# A Nanobody Against a Helix-Turn-Helix Protein

How do you grip a surface that is both oily and charged? This site on a helix-turn-helix domain-containing protein mixes leucines and isoleucines with threonines, arginines and a lysine. Covering hydrocarbon is favorable, but any polar group that loses its water along the way needs a new partner.

The target sequence: MSEELAIARRAVQLYAETHPRPVHVTQTQAAEMLGITARTVHTLVRTGKLKLNGLGRIPIAQIDELIAARNA

The starting binder, a 124-residue nanobody: QVQLVESVGGLVQPGDSLRLSCAASGPGFSKYDFAWFRQVPGKEREFVSHILFGVLTTYADSVEGRFTISRDSAKRTVYLQMNTLAPEDTAAYYCAASNQKYFDMDDTESYQSWGQGTLVTVSS

Every structure and outcome here comes from a prediction model, and nothing has been measured. Numbering is sequential along each chain rather than by an antibody scheme. Each step mutates the binding loops (CDR1, CDR2 and CDR3) of the running best, initially the starting design, which the model cannot place on the target with confidence.

## Aromatic and acidic residues in the loops

Step 1 pairs Ser30→Glu in CDR1 with Tyr102→Phe in CDR3, and predicted binding is essentially unchanged. Adding a negative charge and removing a ring hydroxyl leaves the binder's placement uncertain, and neither mutation is kept.

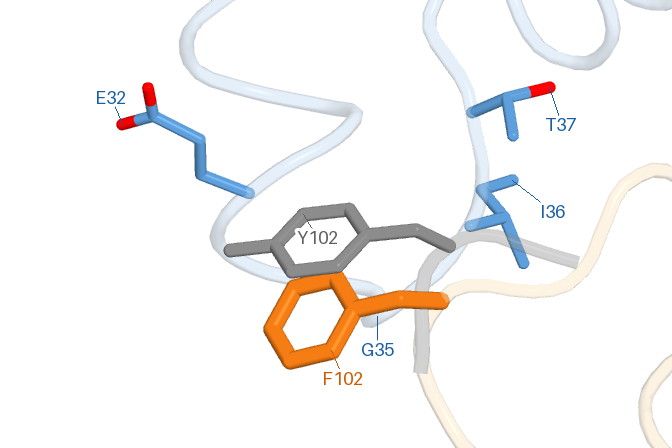
Tyr102→Phe, with the old side chain in gray, the new one in orange, and target Glu32, Gly35, Ile36 and Thr37 in blue. Throughout, dashed lines are the polar contacts of just the one model drawn; only those that persist from model to model count as bonds in the text.

Step 2 tries Asp33→Leu in CDR1 and Leu52→Tyr in CDR2, giving a predicted loss. An acid becomes hydrocarbon and a leucine becomes a bulkier ring, but neither design has reliable contacts to explain the result.

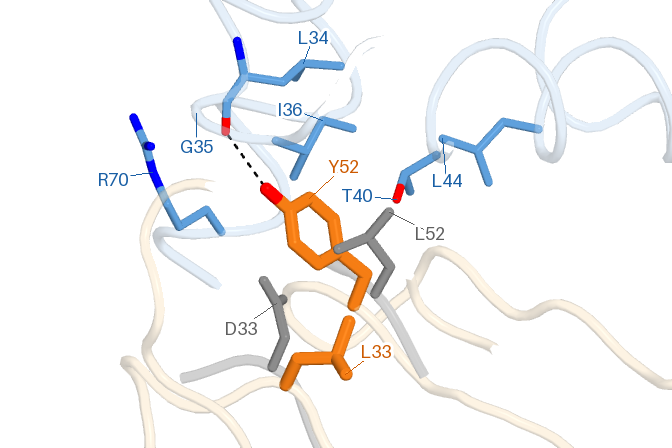
Asp33→Leu and Leu52→Tyr, with target Leu34, Ile36, Leu44 and Arg70.

Step 3 makes Tyr102→Gly and Phe103→Tyr in CDR3, and predicted binding stays about level. The loop gains flexibility at one position and a hydroxyl at the next, yet finds no definite place on the target.

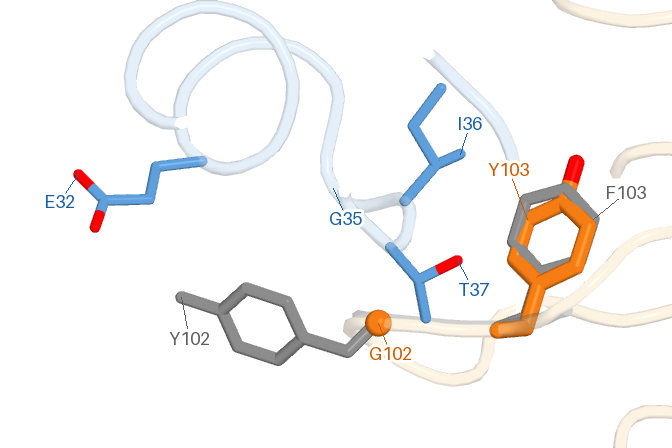
Tyr102→Gly and Phe103→Tyr, with target Gly35, Ile36 and Thr37.

Step 4 combines Leu56→Glu in CDR2 with Phe103→Tyr, and predicted binding is reduced. Both make a hydrophobic position more polar, which could raise the cost of burying it, though no dependable structure supports this.

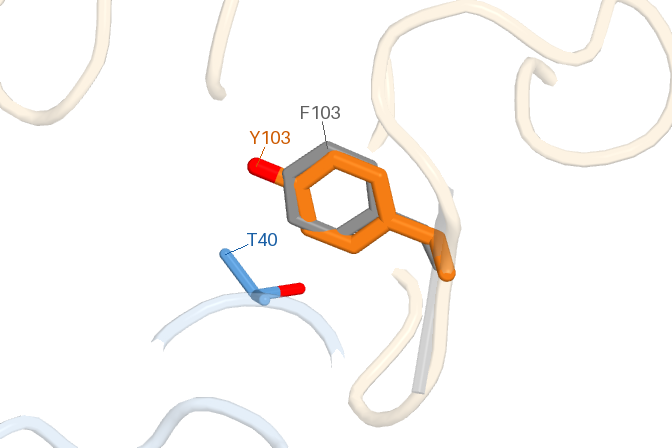
Phe103→Tyr and target Thr40, with the old binder laid onto the new pose.

## Around the target's Leu34, Gly35 and Arg70

Step 5 brings together Phe53→Tyr in CDR2 and Tyr102→Gly. Predicted binding is improved, and both enter the running best. The previously unplaced binder now has a defined interface. Its Tyr53 rests against target Leu34, Leu66 and Arg70 and hydrogen-bonds to the Leu34 backbone, a natural job for a ring with a polar tip. Binder Gly102 forms a backbone-to-backbone hydrogen bond with target Gly35, and having no side chain may ease that close approach. Glycine brings no gain alongside Tyr103 in step 3, however, and neither mutation can claim sole credit.

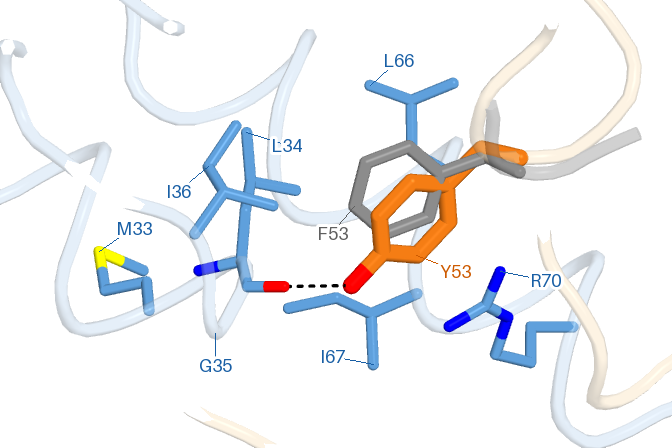
Phe53→Tyr, with target Leu34, Leu66, Ile67 and Arg70.

Step 6 applies Tyr53→Phe and Thr57→Pro in CDR2, leaving the design less likely to bind, by the model. In the running best, these residues hydrogen-bond to the target's Leu34 backbone and Lys49, respectively. Both replacements lack a hydroxyl, and proline also constrains the backbone, which may be why the complex becomes uncertain.

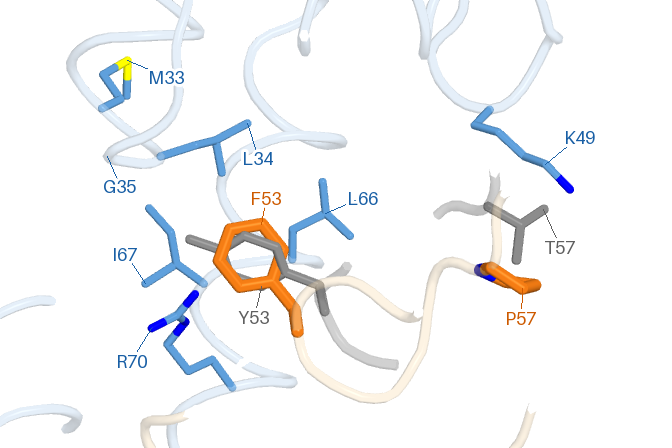
Tyr53→Phe and Thr57→Pro, with target Leu34, Lys49, Leu66 and Arg70.

Step 7, Asp33→Tyr with Phe103→Ala, is a predicted loss. Beforehand, binder Asp33 forms a salt bridge with target Arg70, while binder Phe103 lies against target Ile36 and pairs its backbone with target Thr37. The variant has no reliable placement, plausibly because it gives up both a charge pair and hydrophobic cover.

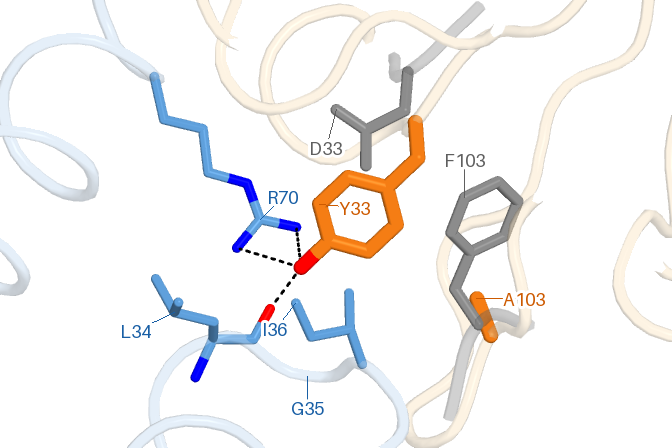
Asp33→Tyr and Phe103→Ala, with target Leu34, Ile36 and Arg70.

Step 8 introduces Lys31→Glu in CDR1 and Phe103→Met, and predicted binding falls. Binder Lys31 only grazes target Arg70 and Asn71. An acid might seem a better neighbor for arginine, but it arrives with a flexible chain in place of the ring on target Ile36. The resulting complex is too uncertain to show which matters.

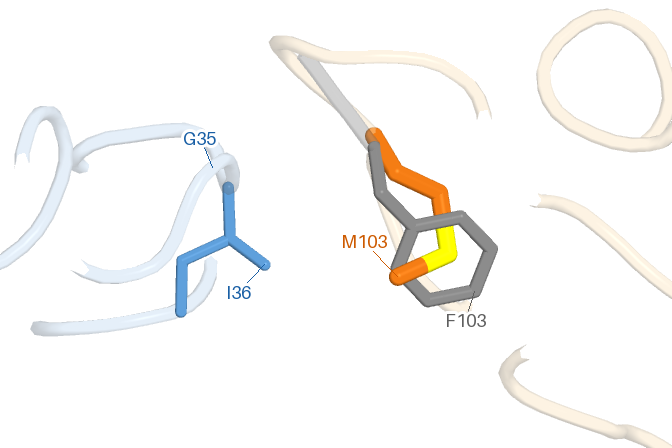
Phe103→Met, with target Gly35 and Ile36.

Step 9 tests His50→Arg and Tyr53→Ile in CDR2, and the predicted loss is large. Binder His50 only brushes target Thr40, and arginine brings bulk and positive charge toward an already basic site. Isoleucine cannot reproduce tyrosine's side-chain hydrogen bonding near target Leu34. Either could explain why the model no longer settles on an arrangement.

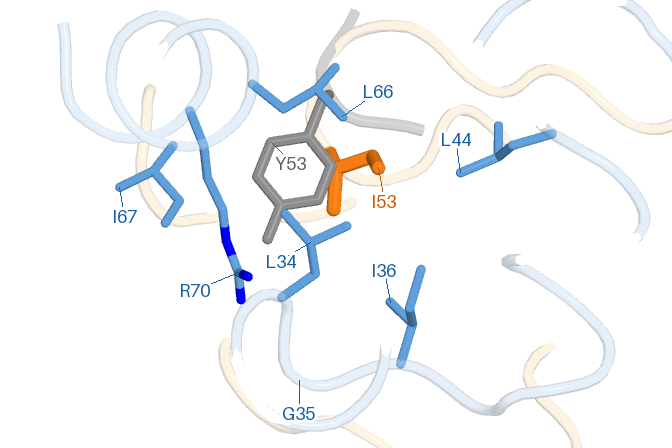
Tyr53→Ile, with target Leu34, Ile36, Leu66 and Arg70.

## Along the target's turn at Ile36

Step 10 makes Leu52→Arg in CDR2 and Asp104→Tyr in CDR3, and predicted binding is sharply reduced. In the running best, Leu52 contacts target Ile36 and Asp104 forms a salt bridge with target Arg39. The variant cannot be placed reliably, perhaps because it adds charge at a hydrophobic contact and removes charge where it has a partner.

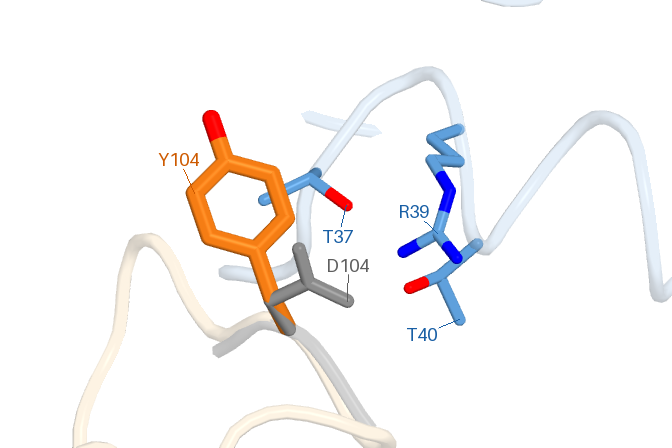
Asp104→Tyr and target Thr37, Arg39 and Thr40, with the variant laid onto the earlier design's pose.

Step 11 pairs Tyr53→Phe with Phe103→Leu. Predicted binding is about the same, so the running best stands. Binder Phe53 keeps the ring's packing but loses the hydrogen bond to target Leu34. Binder Leu103 still covers target Ile36, and its backbone now bonds to target Thr40 as well as Thr37. Nearby CDR3 residues gain contacts with target Arg39, Thr40 and Thr43, while CDR2 loses contacts with target Ile36 and Lys49. These shifts may roughly cancel.

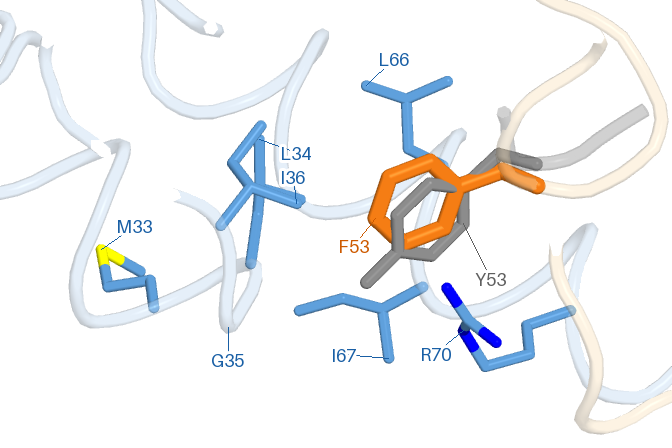
Tyr53→Phe, with target Leu34, Ile36, Leu66 and Arg70.

Step 12 tries Tyr32→Trp in CDR1 and Tyr53→Trp, and the model finds binding less likely. Binder Tyr32 merely skims target Arg70, whereas binder Tyr53 sits among target Leu34, Leu66 and Arg70. Tryptophan may be too large there, though no trustworthy structure emerges to check.

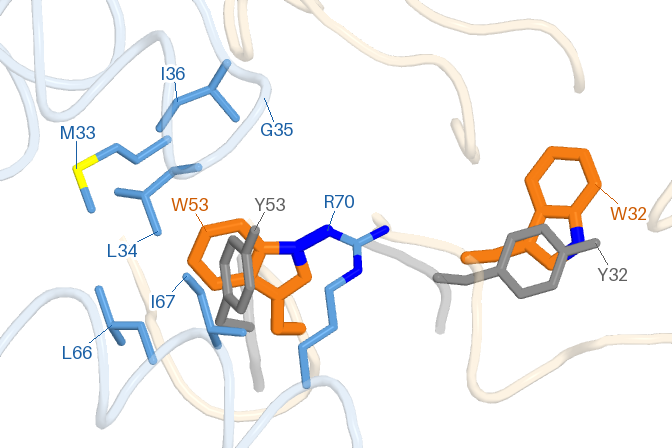
Tyr32→Trp and Tyr53→Trp, with target Leu34, Leu66 and Arg70.

Step 13 combines Phe103→Leu and Met105→Ala in CDR3, for a large predicted gain and a new running best. Binder Leu103 retains the contacts with target Ile36 and Thr37 and adds backbone hydrogen bonds to target Gly35 and Thr40. Where binder Met105 leans on target Thr40, Ala105 offers a backbone hydrogen bond instead.

Elsewhere, binder Asp104 gains contacts with target Thr37 and Thr40, and binder Lys31 settles against target Arg70, although binder Thr58 eases away from target Leu44. Smaller side chains may let the CDR3 backbone lie closer to the target, where its polar groups find partners. Leu103 also appears in step 11 without a gain, so its effect may depend on its company.

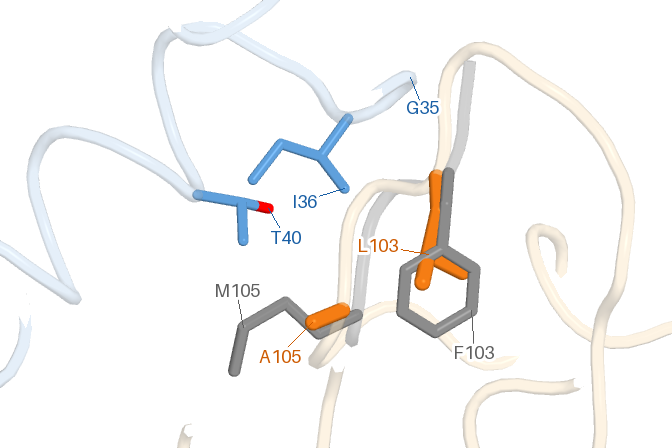
Phe103→Leu and Met105→Ala, with target Gly35, Ile36 and Thr40.

Step 14 restores two starting residues, Tyr53→Phe and Gly102→Tyr, and predicted binding drops steeply. Binder Phe53 stays against target Leu34, Leu66 and Arg70 and trades target Ile67 for Ile36, but loses the hydrogen bond. Binder Tyr102 keeps the backbone bond to target Gly35, so that bond does not require glycine. Hydrogen bonds from binder Thr57 to target Lys49 and binder Asp104 to target Thr40 also disappear, suggesting a poorer fit across both loops.

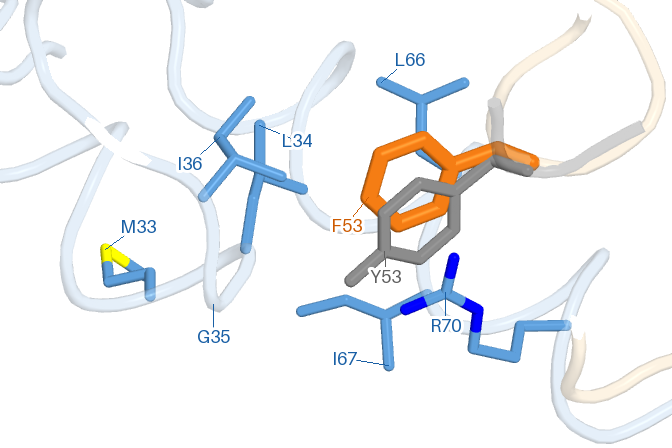
Tyr53→Phe, with target Leu34, Ile36, Leu66, Ile67 and Arg70.

## The target helix from Arg39 to Leu44

Step 15 makes Thr58→Gly in CDR2 and Asp106→Tyr in CDR3. Predicted binding is improved, and both join the running best. Binder Thr58 only lightly touches target Thr43, Leu44 and Thr47, and glycine makes no lasting contact. Binder Asp106 has a salt bridge with target Arg39, which tyrosine replaces with packing across target Arg39, Thr40 and Thr43.

An exposed salt bridge competes with water, so a broad ring may be worth more, especially as binder Asp104 still pairs with that arginine. The gain comes even though binder Thr57 loses a backbone hydrogen bond to target Lys49 and binder Asp104 loses its bond to target Thr40.

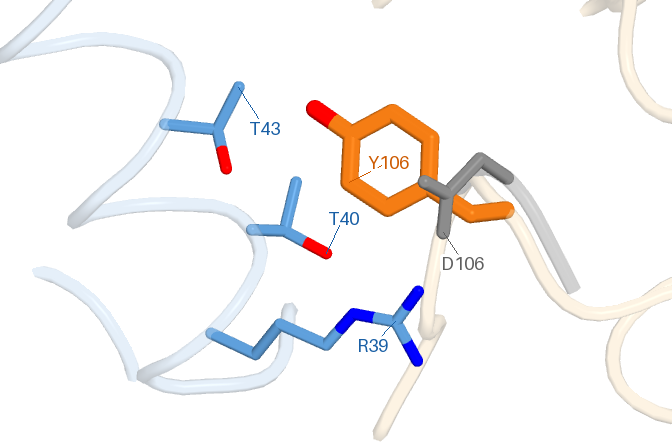
Asp106→Tyr, with target Arg39, Thr40 and Thr43.

Step 16, Ser30→Glu with Tyr106→Asp, gives a predicted loss. Binder residue 30 hardly reaches target Arg70 in either form. Binder Asp106 surrenders the ring's packing and only grazes target Arg39, without recovering the salt bridge, while binder Asp104 trades packing on target Thr37 for a bond to Thr40. This points toward the value of Tyr106, although Glu30 could contribute to the loss.

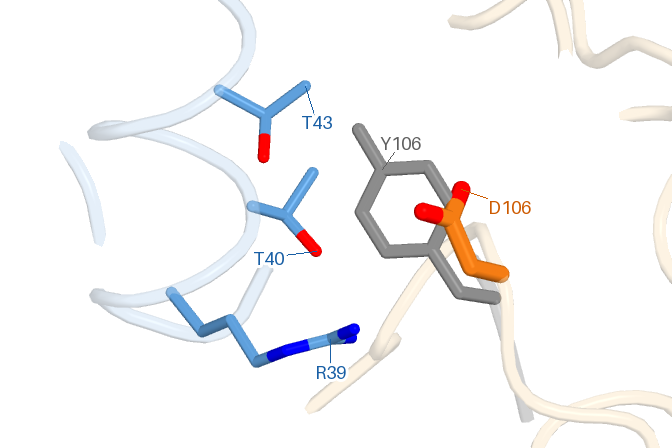
Tyr106→Asp, with target Arg39, Thr40 and Thr43.

Step 17 pairs Leu56→Ile with Asp104→Trp, making the design far less likely to bind, by the model. Binder Leu56 nestles against target Leu44, Lys49 and Leu66, and binder Asp104 contacts target Thr37 while pairing with Arg39. Isoleucine branches closer to the backbone, and tryptophan replaces a small acid with a large neutral ring. Either may disturb the fit, and the variant's position is left unresolved.

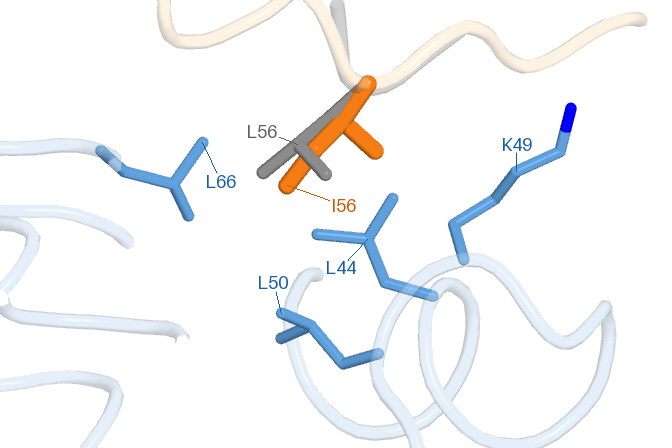
Leu56→Ile and target Leu44, Lys49, Leu50 and Leu66, with the variant laid onto the earlier design's pose.

## The whole interface

The best design overall comes from step 15 and carries Phe53→Tyr, Thr58→Gly, Tyr102→Gly, Phe103→Leu, Met105→Ala and Asp106→Tyr. Its interface is confidently modelled, and its predicted binding is greatly improved over the start.

Its sequence: QVQLVESVGGLVQPGDSLRLSCAASGPGFSKYDFAWFRQVPGKEREFVSHILYGVLTGYADSVEGRFTISRDSAKRTVYLQMNTLAPEDTAAYYCAASNQKGLDAYDTESYQSWGQGTLVTVSS

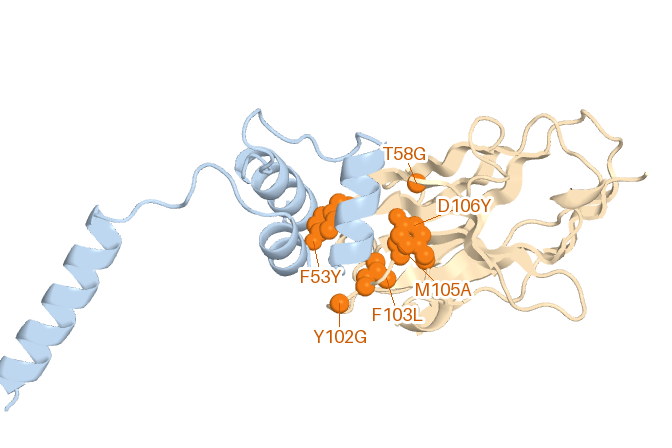
The final complex, with the target in pale blue, the binder in pale orange, and side chains that differ from the start as orange spheres.

The predictions favor a binder that covers the target's hydrophobic patch with CDR2: leucines at 52 and 56, and a tyrosine at 53 that also hydrogen-bonds to the target's Leu34 backbone. Around that patch, binder Asp33 and Asp104 pair with target Arg70 and Arg39, and binder Thr57 hydrogen-bonds to target Lys49. In CDR3, they favor glycine at 102, leucine at 103 and alanine at 105, whose backbones bond to target Gly35, Thr37 and Thr40, followed by a tyrosine at 106 lying across the helix.

They disfavor designs that replace the acids at binder positions 33 or 104 with bulky neutral residues, put arginine at 50 or 52, place proline at 57, or use isoleucine or tryptophan at 53. Because the mutations come in pairs, these preferences are firmer for the combinations than for any single residue.